Mutating a nanobody against PilT

The starting design is a nanobody whose three CDR loops rest against helices and adjoining loops of its target, the bacterial twitching motility protein PilT. Every structure and every verdict on binding here is computed rather than measured.

Target: MRYLLDTHIFLWWIVDQPKLSAAAKCVIAAPDHEMYVSAASTWEMIIKSVIGKLSLPPSPEEFIRDQLRINRMLPLPITIEHSLTLATLPMIHKDPFDRMLIAQTIFEEMVLITDDPVIKNYQVNVFPSC

Starting design: EVQLVESGGGVVQPGGSLRLSCAASGFTLSTRFLYWYRQAAGIERELIASIYPRGGTTYVDSVKGRFTISRDNSENTMYLQMNSLRAEDTGLYYCASIKIVWEGNPEGSGYWGQGTLVTVSS

Numbering runs sequentially along each chain, not by an antibody scheme. In the binder's CDR3, I100 sits among hydrophobic target residues, V101 pairs its backbone with that of target S55, and W102 lies against target L11 and L54. F33 of CDR1 meets target P57 and F63, while R54 of CDR2 forms a salt bridge with target D16.

What happens with K to A at position 99, where the binder's backbone hydrogen-bonds to target S55? The variant is expected to be a stronger binder and becomes the working design. Alanine keeps the same bond, so the contacts do not explain the gain.

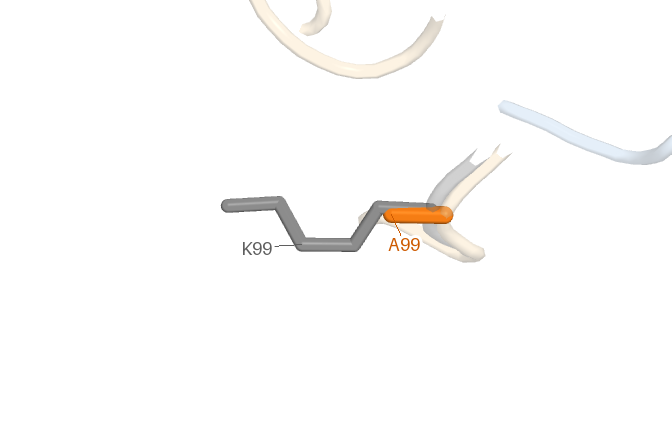
K to A at position 99, with the old side chain gray and the new orange; target residues, blue in other close-ups, are too distant to appear. The close-ups each come from a single predicted structure, whose polar contacts are dashed; the discussion ignores those that don't recur across predictions.

What about T to V at position 31, F to Y at 33 and I to L at 100, three residues that share target V15? Together they are expected to reduce affinity greatly. The variant cannot be placed reliably on the target, leaving no contacts to interpret.

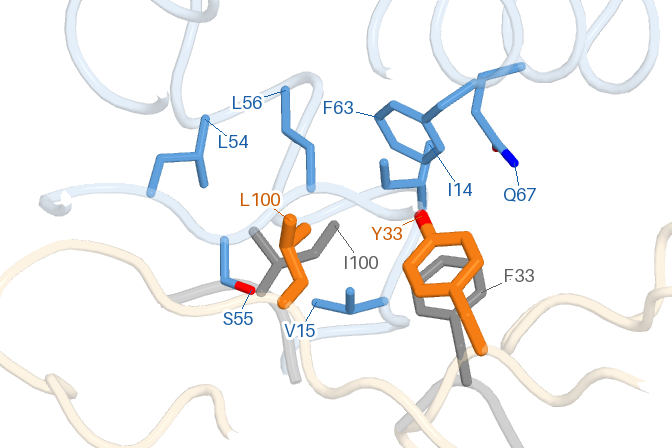
I to L at 100 and F to Y at 33, with target I14, V15 and F63.

Suppose we make F to L at position 33 and I to L at 100, both in contact with target V15 and F63? A weaker binder is expected. L33 loses target I14 and V15, L100 trades target L11 and L56 for I14, and backbone bonds to target S55 are lost. Shape seems to matter here as well as hydrophobicity.

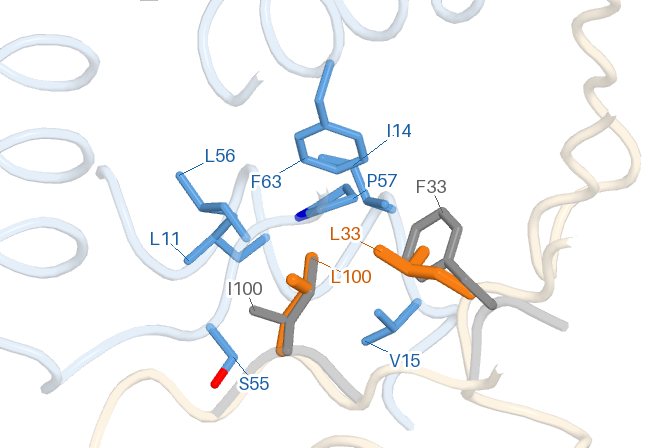
Leucine replacing I100 and F33, with target L11, V15 and F63.

How about I to G at position 98, which touches target P57, with A to K at 99 and S to A at 109, both beside target S55? This is expected to be a much weaker binder. G98 holds no lasting contact, and K99 and A109 only graze target S55. Stripping away a hydrophobic side chain and undoing the earlier gain may both contribute.

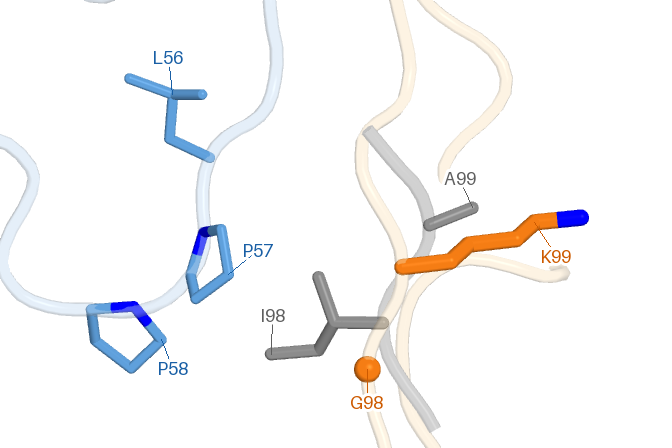
I to G at 98 and A to K at 99, with target L56, P57 and P58.

What does F to I at position 33 do alone, given that the ring spans target I14, V15, P57 and F63? It is expected to reduce affinity. I33 retains only target P57 and F63, suggesting that the smaller side chain cannot bridge this hydrophobic patch.

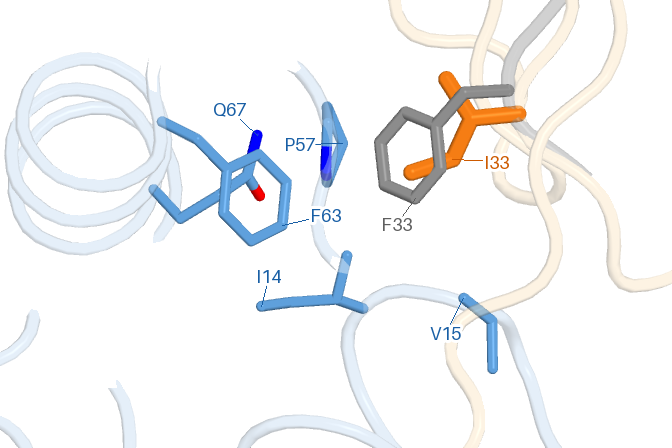
F to I at 33, with target I14, V15, P57 and F63.

And T to S at position 31, against target V15, with I to M at 98, against target P57? The pair is expected to give a weaker binder. Both contacts survive, and S31 adds a hydrogen bond to the backbone of target V15, so the loss has no evident structural cause.

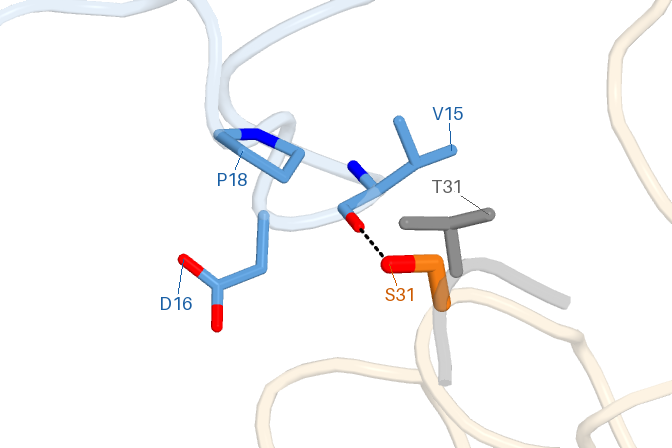
T to S at 31, with target V15, D16 and P18.

What follows from I to T at position 98 and V to T at 101, which meet target P57 and S55 respectively? These mutations are expected to reduce affinity. T98 merely brushes target P57, and although T101 keeps its backbone pairing, other bonds to target S55 disappear. A small polar side chain probably covers the proline poorly.

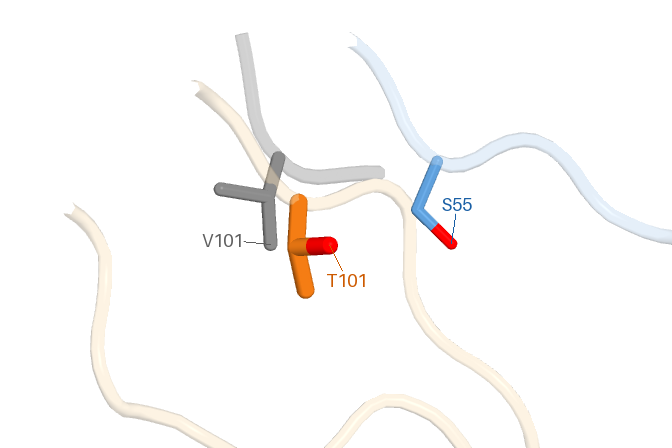
V to T at 101, with target S55.

What of A to H at position 99, bonded to target S55, plus I to F at 100, among target L11, V15, L56 and F63? A far weaker binder is expected, and no trustworthy arrangement of the complex emerges. Crowding by the larger side chains is possible, but that is conjecture.

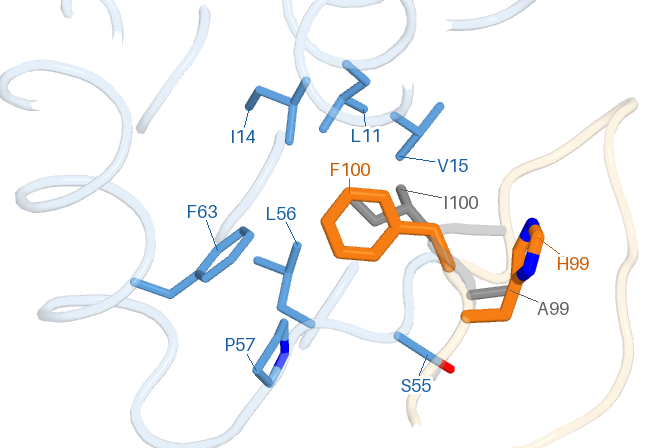
I to F at 100 and A to H at 99, with target L11, S55 and F63.

How do T to R at position 31 and I to F at 98 fare, replacing residues that touch target V15 and P57? They are expected to enhance affinity, and both join A99 in the working design. R31 hydrogen-bonds to the backbone of target D16 and lies against target P18, while F98 covers target P57 and P58. Arginine's reach and the good fit of aromatic rings to proline may both help, though neither is tested alone.

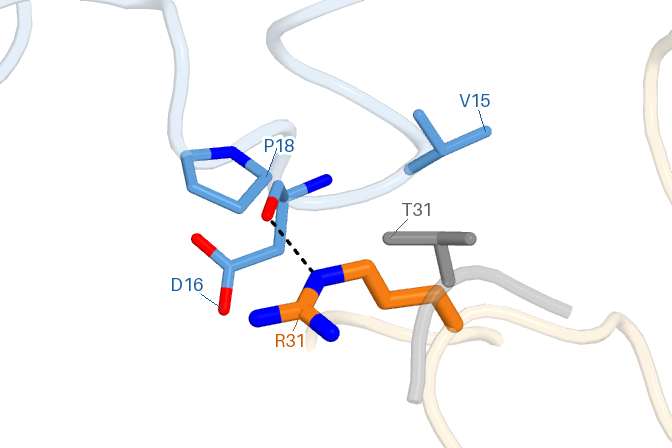
T to R at 31, with target V15, D16 and P18.

What if F to L at position 33 and I to V at 100, both on the hydrophobic patch, accompany W to Y at 102, which touches target T7, L11, E44, K48 and L54? The result is expected to be a weaker binder. Y102 hydrogen-bonds to target E44 and K48, but L33 loses target I14 and V15, and V100 loses target I14 and F63. The polar gains apparently do not repay the lost packing.

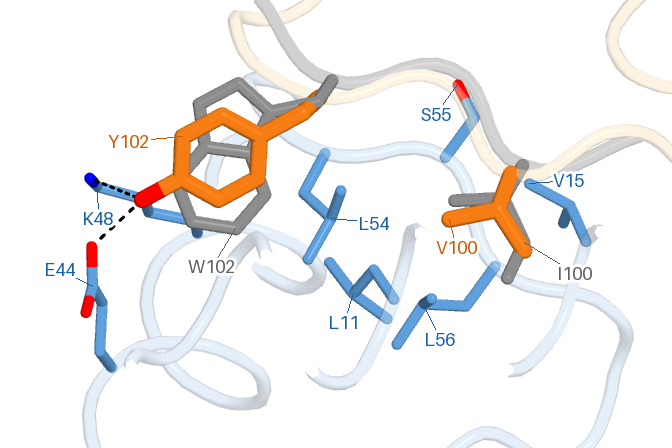
I to V at 100 and W to Y at 102, with target L11, E44 and K48.

What comes of R to D at position 54, where arginine pairs with target D16 and hydrogen-bonds to the backbone of target W13? It is expected to reduce affinity sharply. D54 loses both interactions and only skims target I70 and N71. Aspartate is probably too short, and its charge would repel target D16.

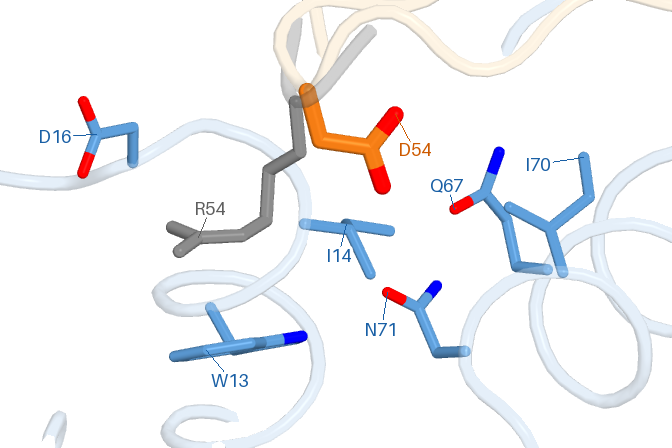
R to D at 54, with target W13, D16, I70 and N71.

And R to H at position 54, that same partner of target D16, with F to D at 33 on the hydrophobic patch and T to V at 57, near target I70? This variant is expected to be a much weaker binder. The nanobody shifts, with H54 against target P18, D33 hardly reaching target V15 and V57 making no consistent contact. Losing the salt bridge and bringing charge to a nonpolar surface are both plausible causes.

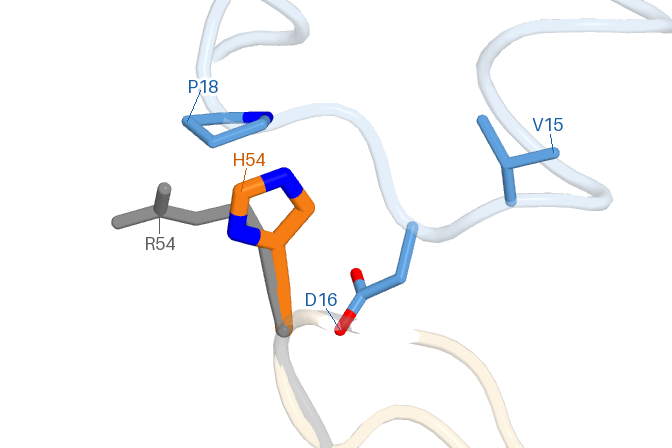
R to H at 54, with target V15, D16 and P18 and the old binder overlaid on the new pose.

Suppose G to W at position 56 and T to N at 58, where contact is scant, come with I to S at 100, in the middle of the hydrophobic patch? The combination is expected to reduce affinity. W56 gains target I70, N58 has no stable partner, and S100 makes only glancing contacts. The loss of central packing likely outweighs any gain at the edge.

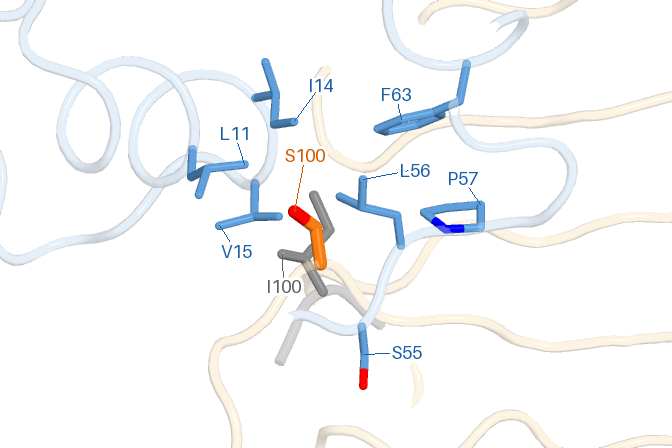
I to S at 100, with target L11, I14, V15, L56 and F63.

What about I to K at position 100 alone, amid target L11, I14, V15, L56 and F63? A much weaker binder is expected, with no dependable placement on the target. Burying a charge among these nonpolar residues is presumably too costly.

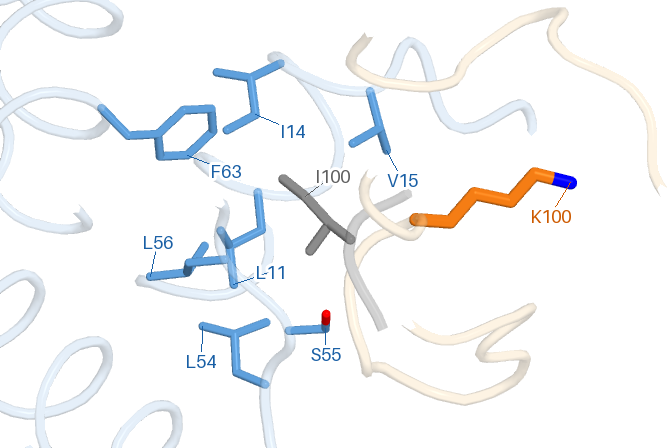
I to K at 100, with target L11, V15, L56 and F63.

How does the design respond to G to H at position 56, which has no regular contact, with V to I at 101, paired with target S55, and P to L at 106, which grazes that serine? It is expected to be a stronger binder, and all three mutations enter the working design. H56 reaches target I70, I101 keeps the backbone pairing, and L106 lies along target G52 through S55. Binder A99 also regains its bond to target S55. The broader interface probably helps, but no single mutation can take the credit.

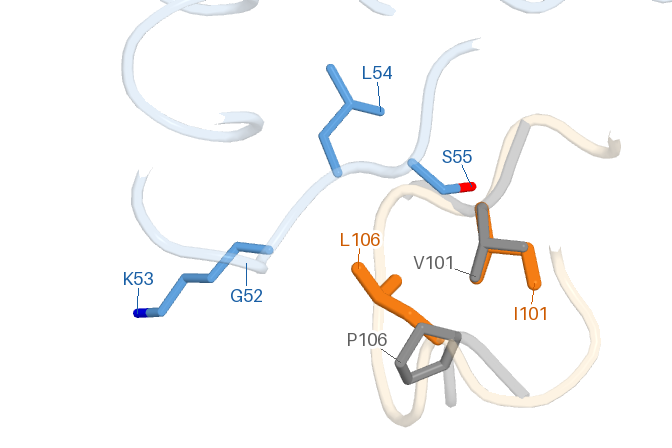
V to I at 101 and P to L at 106, with target G52 through S55.

What do we get from P to K at position 53, against target V15, and F to V at 98, across target P57 and P58? They are expected to reduce affinity greatly. K53 touches target D16 instead, V98 keeps only target P57, and binder R54 loses target I14. Thinner hydrophobic contact at both sites may be responsible.

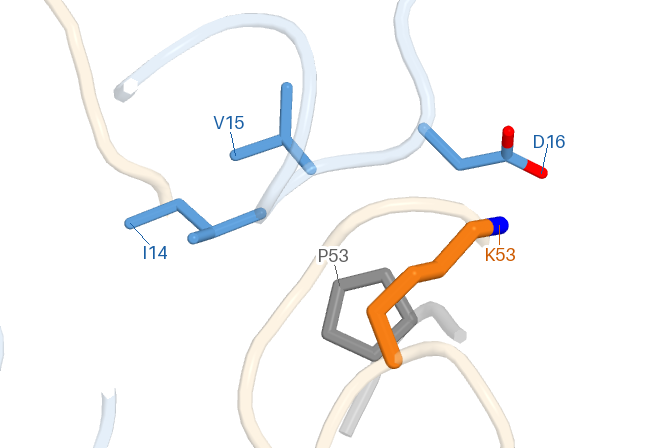
P to K at 53, with target I14, V15 and D16.

How does I to K at position 100 fare in this working design, where isoleucine also reaches target P57? Again the variant is expected to be a far weaker binder, and its position on the target is uncertain. The added contacts elsewhere seem unable to offset a charge here.

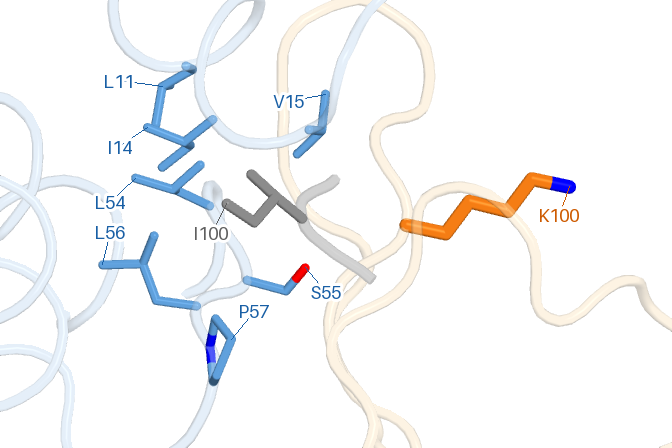
I to K at 100, overlaid on the earlier design's pose, with target L11, V15, L56 and P57.

The best design overall is expected to be a much stronger binder than the start. Its new residues are R31, H56, F98, A99, I101 and L106, and its interface is predicted with confidence.

Final design: EVQLVESGGGVVQPGGSLRLSCAASGFTLSRRFLYWYRQAAGIERELIASIYPRGHTTYVDSVKGRFTISRDNSENTMYLQMNSLRAEDTGLYYCASFAIIWEGNLEGSGYWGQGTLVTVSS

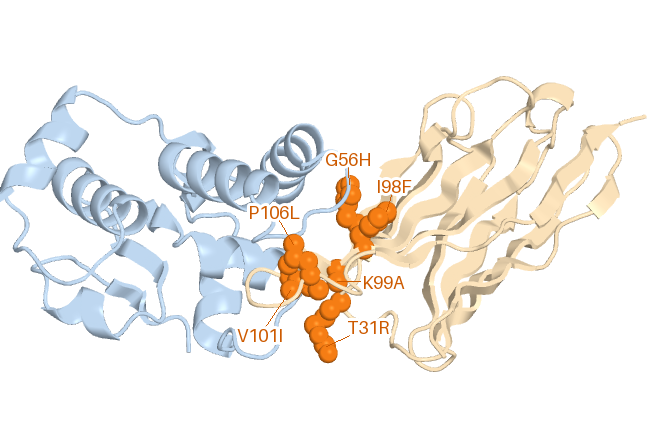
The whole final complex, with the target pale blue, the binder pale orange and side chains that differ from the start as orange spheres.

What, then, does this target want from a binder? The predictions favor isoleucine at position 100 and phenylalanine at 33 over the hydrophobic patch around target I14, V15 and F63, with arginine at 54 facing target D16. They favor alanine over lysine at 99, and a CDR3 backbone that pairs with target S55 through position 101. Around that core, with support only from combined mutations, they favor a long hydrogen-bond donor at 31, an aromatic ring at 98 against the target's prolines, histidine at 56, aliphatic side chains at 101 and 106, and keeping tryptophan at 102. They disfavor a charge at 100, an acid at 54, and smaller side chains at 33 or 98. Even conservative hydrophobic swaps in the core, and new hydrogen bonds gained while packing is lost, come with weaker predicted binding.